Engineer: The target is L-fucose mutarotase from Actinomycetes, with this sequence: MLLHTLLHPPLLAALAASGHGGQLLLADGNYPATTIRPPHAEVIHLNLSPGVVDIDTVLRGVLDTVPLESAVLMRSPDGAAVPAHDSYRALLGPGVEVTEAERFDFYDLVRSPSVATVVATADTRICANLLITIGVRTPST

The starting minibinder is: SMIADGLMEKIRELAAELYSMEDRGLQNTPEFLQVYEKIRTARNMLRRYAAENGVSPRLQRRIDKVLS

Here is the predicted structure of the unmutated complex.
């Protein structure tokens, strides 16, 4: 077993193959992962049963593996607060630029050629989708 | 503006169609993607119209509400 928090071989390979500006979608259980993505994007299934696994669990593993520079949140249709977003802002910290997109603009962003990977999770939370962008690894800063 | 009003009405109708497809579990079908593409096209047309023609603050708020 690896001495690392992220063990999933396909996801480790996807992160290792990604460079600065490469993007991943961490999709909630309701996201149309087979239709609303770039044709070249790999779909990695981490949806065993409801809540196993959630996006927070995947995000913690990603943060231990690669630096992030930005993230996009999916805005709720009525502008209501999305509890998952508070958790993501806390995990990402102040060094990651966080923006919000309306649902259809979010879909458009996910279709960017920069999105190489869709991680299809079993997160049951509504509007919990998270689009992340890999940053620059800098020496000892 | 009749152009902006027509585009906003079309976006609302297409969005309702998309939500109906989701309620029926059809989000992973080619038909769902086709409706989404129509929504994207209409939203881009509305943004272009507003940018090129200059709209009143009241109309801009209505456009922003449709696009948010």

Analyst: All structures and outcomes here are computed predictions, and none is confirmed by experiment.

Engineer: What does E37D, in the binder's second helix, do?

Analyst: Predicted binding is about the same, so the starting design remains the baseline. Aspartate is one carbon shorter than glutamate but has the same charge, and it still forms the salt bridge with the target's Arg111.

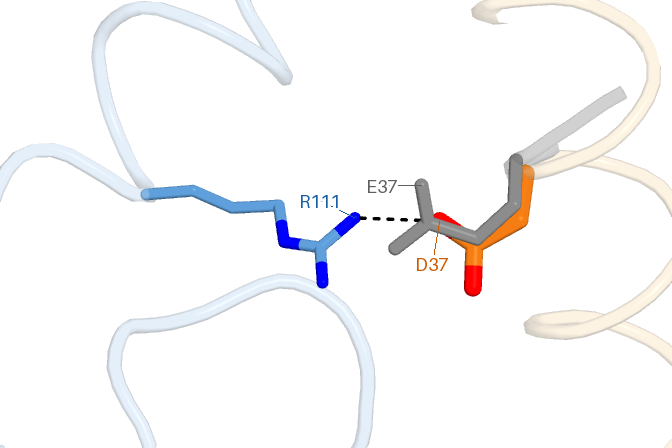
E37D is shown beside target Arg111, with the old side chain in gray, the new one in orange and the target in blue. Dashes in these pictures mark polar contacts in a single prediction; a bond that most other predictions lack is treated as absent in the text.

Engineer: What about N28D in the loop before that helix, with R43K in the helix itself?

Analyst: This mutant is expected to be a far weaker binder and is dropped. Binder Asn28 hydrogen-bonds to target Thr34, while binder Arg43 forms salt bridges with the target's Glu102 and Asp105 and rests against its Phe104. The mutant has no reliable placement. Lysine may span two carboxylates less well than arginine, but either substitution could be responsible.

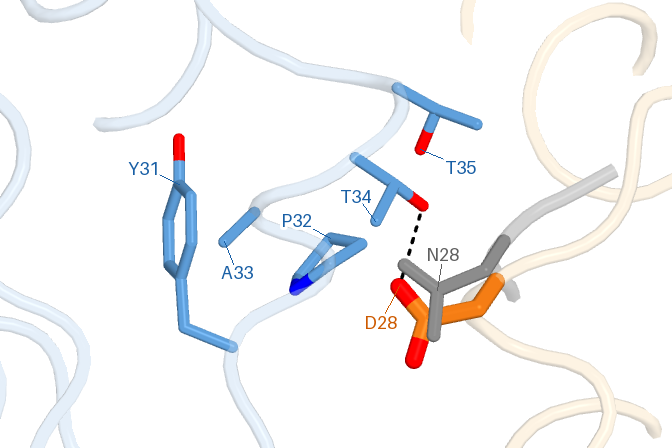
N28D is shown with target Tyr31, Pro32, Ala33, Thr34 and Thr35.

Engineer: How does L33F, in the second helix, fare?

Analyst: It is predicted to boost binding and becomes the baseline. Leucine touches target Thr35, whereas phenylalanine also reaches Ile36, so the ring probably covers this loop better. Binder Tyr36 gains a hydrogen bond to target Arg111 but leaves Phe104, and the binder's Gln27 and Phe32 give up some contact with the loop.

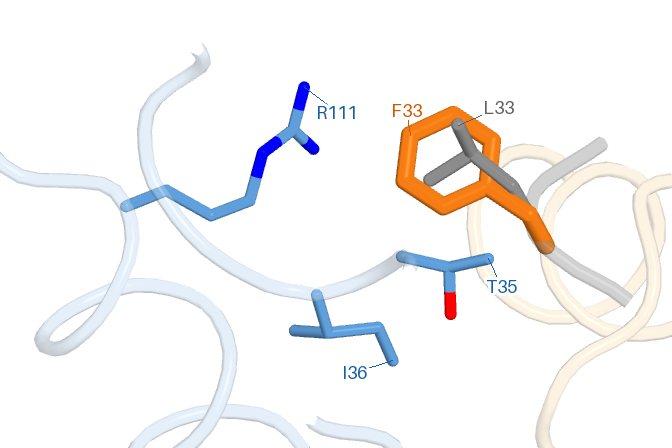
L33F is shown with target Thr35, Ile36 and Arg111.

Engineer: And Y19R in the first helix, combined with E37D?

Analyst: That is expected to be a weaker binder, so the baseline stays. Binder Tyr19 lies against target Arg103 and Phe104, while the new arginine finds no lasting contact, perhaps repelled by Arg103. Binder Asp37 keeps its salt bridge to target Arg111 and is neutral in the starting design, which points to Y19R as the likelier cause.

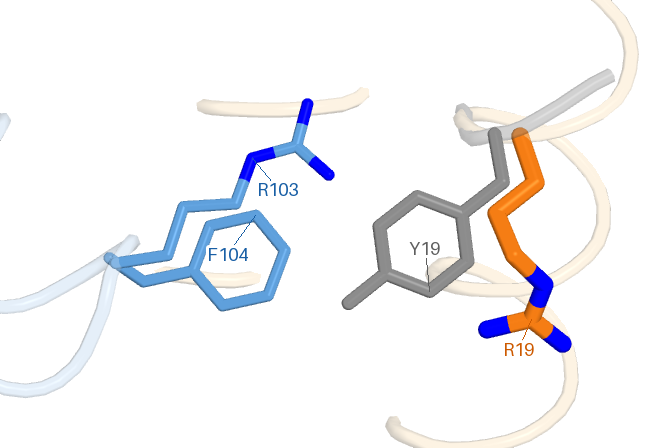
Y19R is shown with target Arg103 and Phe104.

Engineer: What happens with I39M and R43W, both in the second helix?

Analyst: They are predicted to diminish binding sharply and are discarded. Both original residues touch target Phe104, and the mutant cannot be placed with confidence. Tryptophan has no charge to pair with target Glu102 and Asp105, a plausible cost, though the methionine's effect cannot be separated from it.

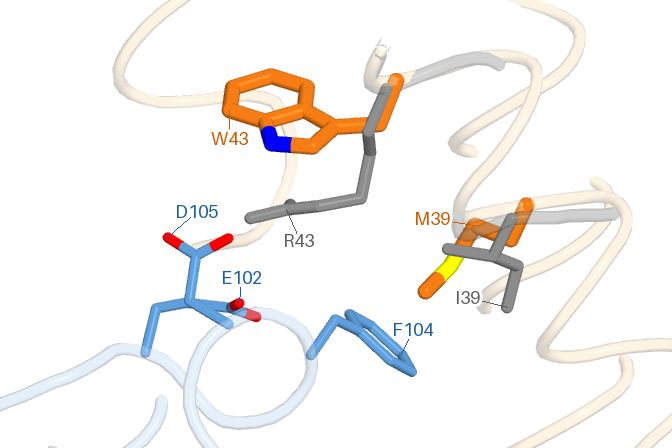
R43W and I39M are overlaid on the baseline's pose beside target Glu102, Phe104 and Asp105.

Engineer: What does K65R do in the third helix?

Analyst: It leaves predicted binding essentially unchanged and is not kept. Neither lysine nor arginine makes steady contact with the target, and the charge is conserved.

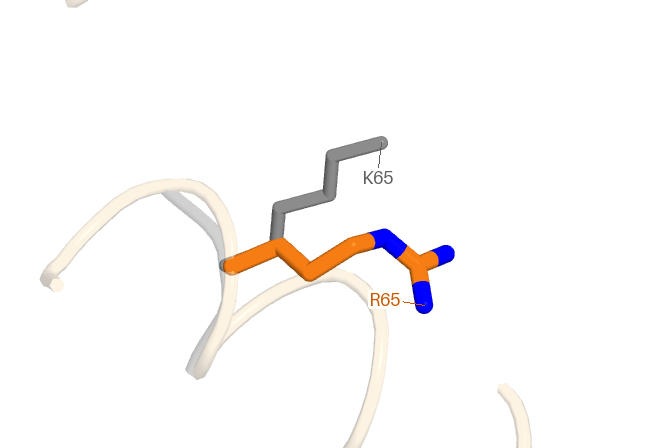
K65R is shown with no target residue near enough to draw.

Engineer: How about F32Y, in the second helix?

Analyst: It is predicted to diminish binding, so the baseline holds. Either ring sits against target Pro32, and the new hydroxyl hydrogen-bonds to target Arg103. Binder Gln27 regains a backbone hydrogen bond to target Thr35, but binder Ala15, Phe33 and Tyr36 lose interactions with target Phe104, Ile36 and Arg111, respectively. Those losses may outweigh the gains.

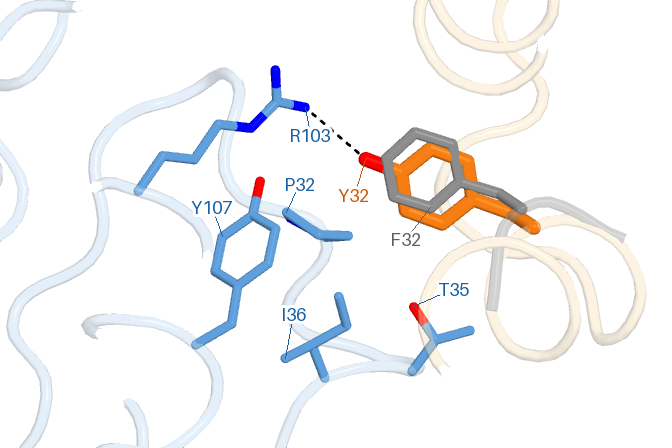
F32Y is shown with target Pro32, Thr35, Ile36, Arg103 and Tyr107.

Engineer: What if F32Y comes with L18M, in the first helix?

Analyst: The mutant is expected to be a far weaker binder and is set aside. Binder Tyr32 again meets target Pro32 and Arg103, and methionine touches target Phe104 as leucine does. The drop exceeds that of F32Y alone, suggesting a cost from L18M, but the contacts do not explain it.

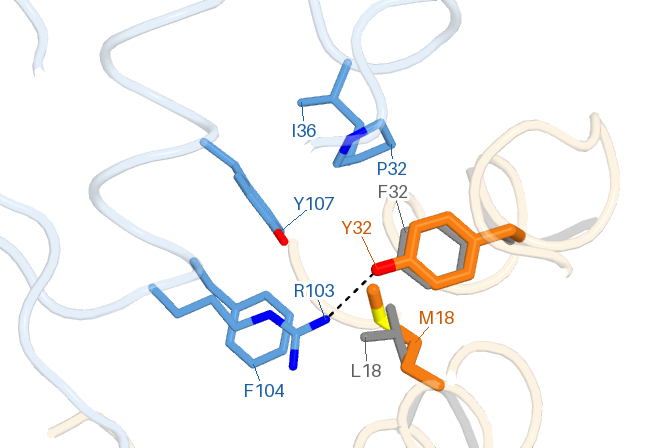
F32Y and L18M are shown with target Pro32, Arg103, Phe104 and Tyr107.

Engineer: And F32Y with E22M, another first-helix substitution?

Analyst: This pair is predicted to boost binding, and both join the baseline. Binder Glu22 forms a salt bridge with target Arg103, whereas methionine lies against that arginine, which also gains a hydrogen bond with binder Tyr19. Binder Tyr32 still touches target Pro32 but now bonds to Tyr107. Since F32Y alone is unfavorable, E22M makes the difference in this pairing. Its flexible, nonpolar chain may settle the arginine in a way that suits both binder tyrosines.

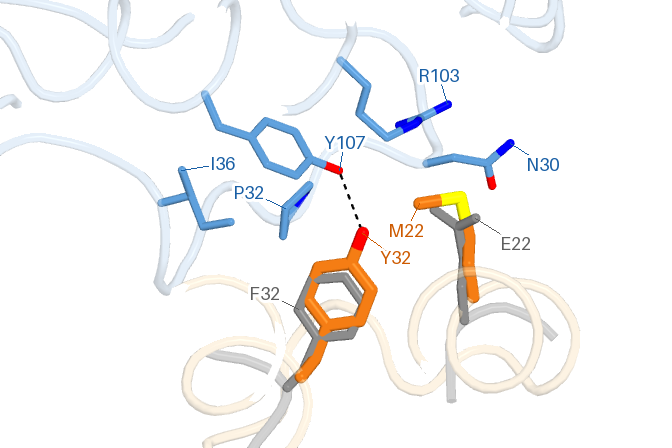
F32Y and E22M are shown with target Asn30, Pro32, Ile36, Arg103 and Tyr107.

Engineer: What comes of D64E with K65R, in the third helix?

Analyst: Binding is predicted to stay level, and neither is adopted. Both preserve charge, and neither position steadily engages the target before or after.

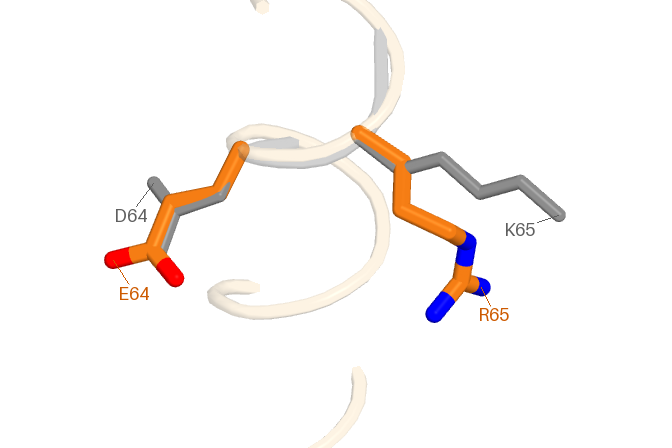
D64E and K65R are shown with no target residue in drawing range.

Engineer: How do R40Y and R43T, in the second helix, fare?

Analyst: They are expected to make a much weaker binder, so both arginines stay. Binder Arg40 rests on target Asp108, close to the like charge of Arg111. Tyrosine would remove that repulsion, but threonine cannot replace binder Arg43's salt bridges to target Glu102 and Asp105. With no dependable pose for the mutant, this explanation is tentative.

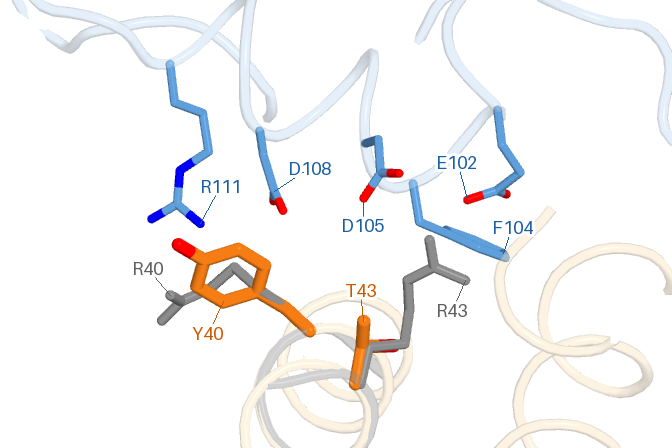
R40Y and R43T are overlaid on the baseline's pose beside target Glu102, Phe104, Asp105, Asp108 and Arg111.

Engineer: And D64E by itself?

Analyst: No appreciable change in binding is predicted, and the baseline stands. The longer acid, like the shorter one, has no steady partner on the target.

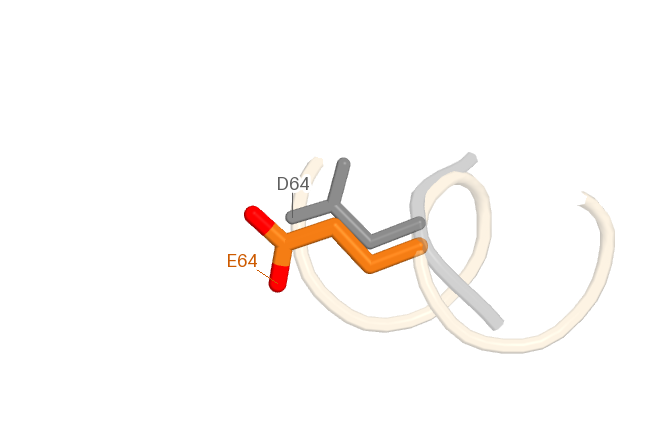
D64E is shown with no target residue close enough to include.

Engineer: What about Q27A in the loop, with R47M in the second helix?

Analyst: Together they are predicted to diminish binding greatly and are rejected. Binder Gln27 hydrogen-bonds to the backbone of target Asn30 and touches Pro32, while binder Arg47 forms a salt bridge with target Asp105. The mutant's placement is uncertain, but neither new side chain can supply those polar interactions, so either loss could matter.

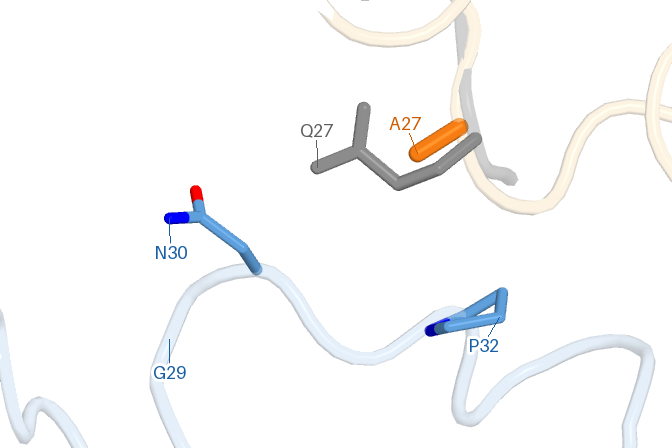
Q27A is overlaid on the baseline's pose beside target Gly29, Asn30 and Pro32.

Engineer: What does F33K do alongside S68G, at the binder's C-terminus?

Analyst: This is expected to be a far weaker binder, and neither substitution is kept. Binder Phe33 covers target Thr35 and Ile36, whereas binder Ser68 only grazes target Arg75 and Glu102. No convincing pose emerges. A charged lysine probably suits the patch under the ring poorly, though the glycine may contribute.

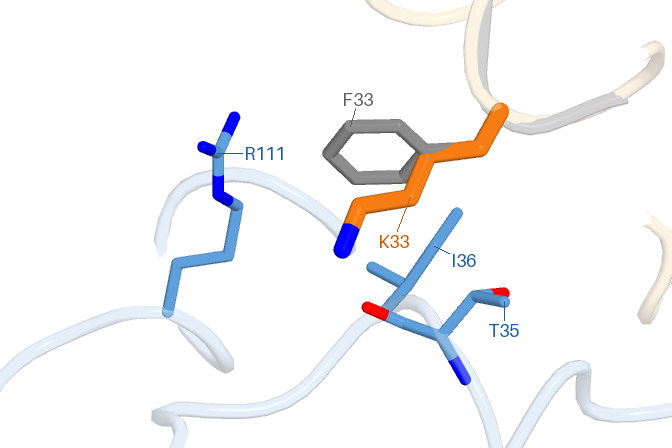
F33K is overlaid on the baseline's pose beside target Thr35, Ile36 and Arg111.

Engineer: And F33K with L67E, in the third helix?

Analyst: This pair is also predicted to diminish binding steeply, leaving the baseline in place. Binder Leu67 only brushes target Glu102 and Asp105, though a glutamate there could be repelled by them. Again the mutant has no trustworthy pose. Losing the ring over target Thr35 and Ile36 is the common suspect, but F33K never appears alone.

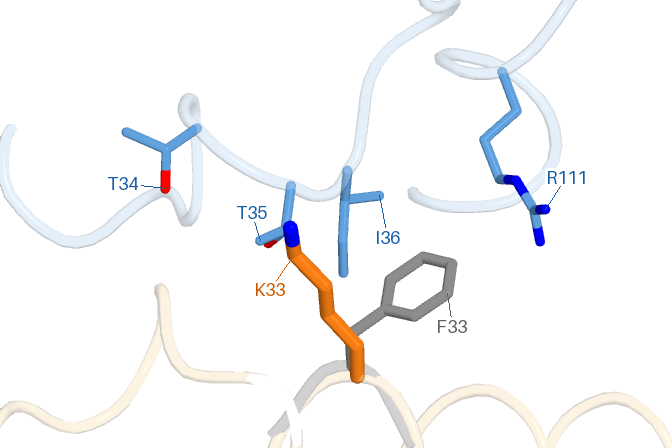
F33K is overlaid on the baseline's pose beside target Thr34, Thr35, Ile36 and Arg111.

Engineer: How about L18A in the first helix, with R58E in the third?

Analyst: The mutant is expected to be a stronger binder and becomes the baseline. Alanine still touches target Phe104, while binder position 58 has no steady target contact with either side chain. Packing around Phe104 shifts, with binder Tyr19 gaining contact and binder Ala15 and Arg43 losing it. Binder Tyr32 also leaves target Pro32. A smaller residue may seat the target's ring better, or the charge reversal may act indirectly, so neither gets sole credit.

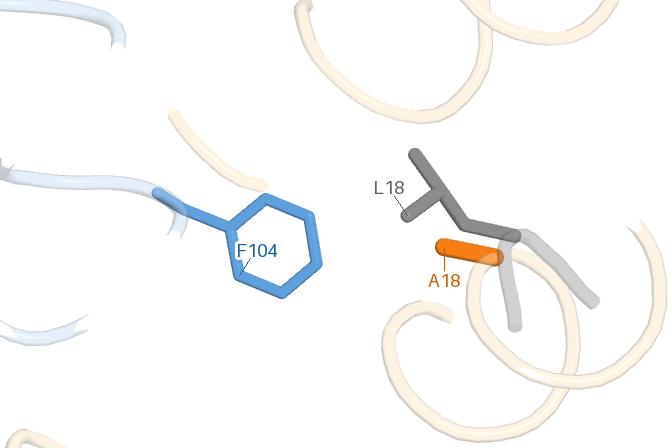
L18A is shown with target Phe104.

Engineer: Which design is best overall?

Analyst: The one carrying L18A, E22M, F32Y, L33F and R58E has a confidently modelled interface and is expected to be a far stronger binder than the start. Its sequence is: SMIADGLMEKIRELAAEAYSMMDRGLQNTPEYFQVYEKIRTARNMLRRYAAENGVSPELQRRIDKVLS

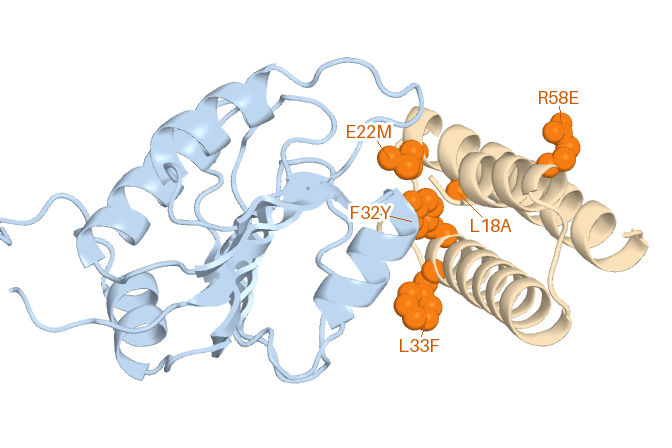
The final complex is shown with the target in pale blue, the binder in pale orange and side chains that differ from the start as orange spheres.

Engineer: So what does this target want from a binder?

Analyst: The predictions favor complementary charges along the binder's second helix. Its Arg40, Arg43 and Arg47 face the target's acidic stretch of Glu102, Asp105 and Asp108, and either acid at binder position 37 pairs with target Arg111.

They also favor aromatic rings: binder Phe33 over target Thr35 and Ile36, binder Tyr19 against target Arg103 and Phe104, and binder Tyr36 among target Ile36, Tyr107, Asp108 and Arg111. Target Phe104 takes nonpolar neighbors, here binder Ala18 and Ile39. Tyrosine at binder position 32 is favored only alongside Met22, and the amides of binder Gln27 and Asn28 hydrogen-bond to the target's loop.

Replacing binder Arg43, putting positive charge at binder positions 19 or 33, using methionine at 18, and removing the polar groups at 27 and 47 all look unfavorable, although each warning rests on paired substitutions. Conservative changes at binder positions 64 and 65 offer no predicted gain.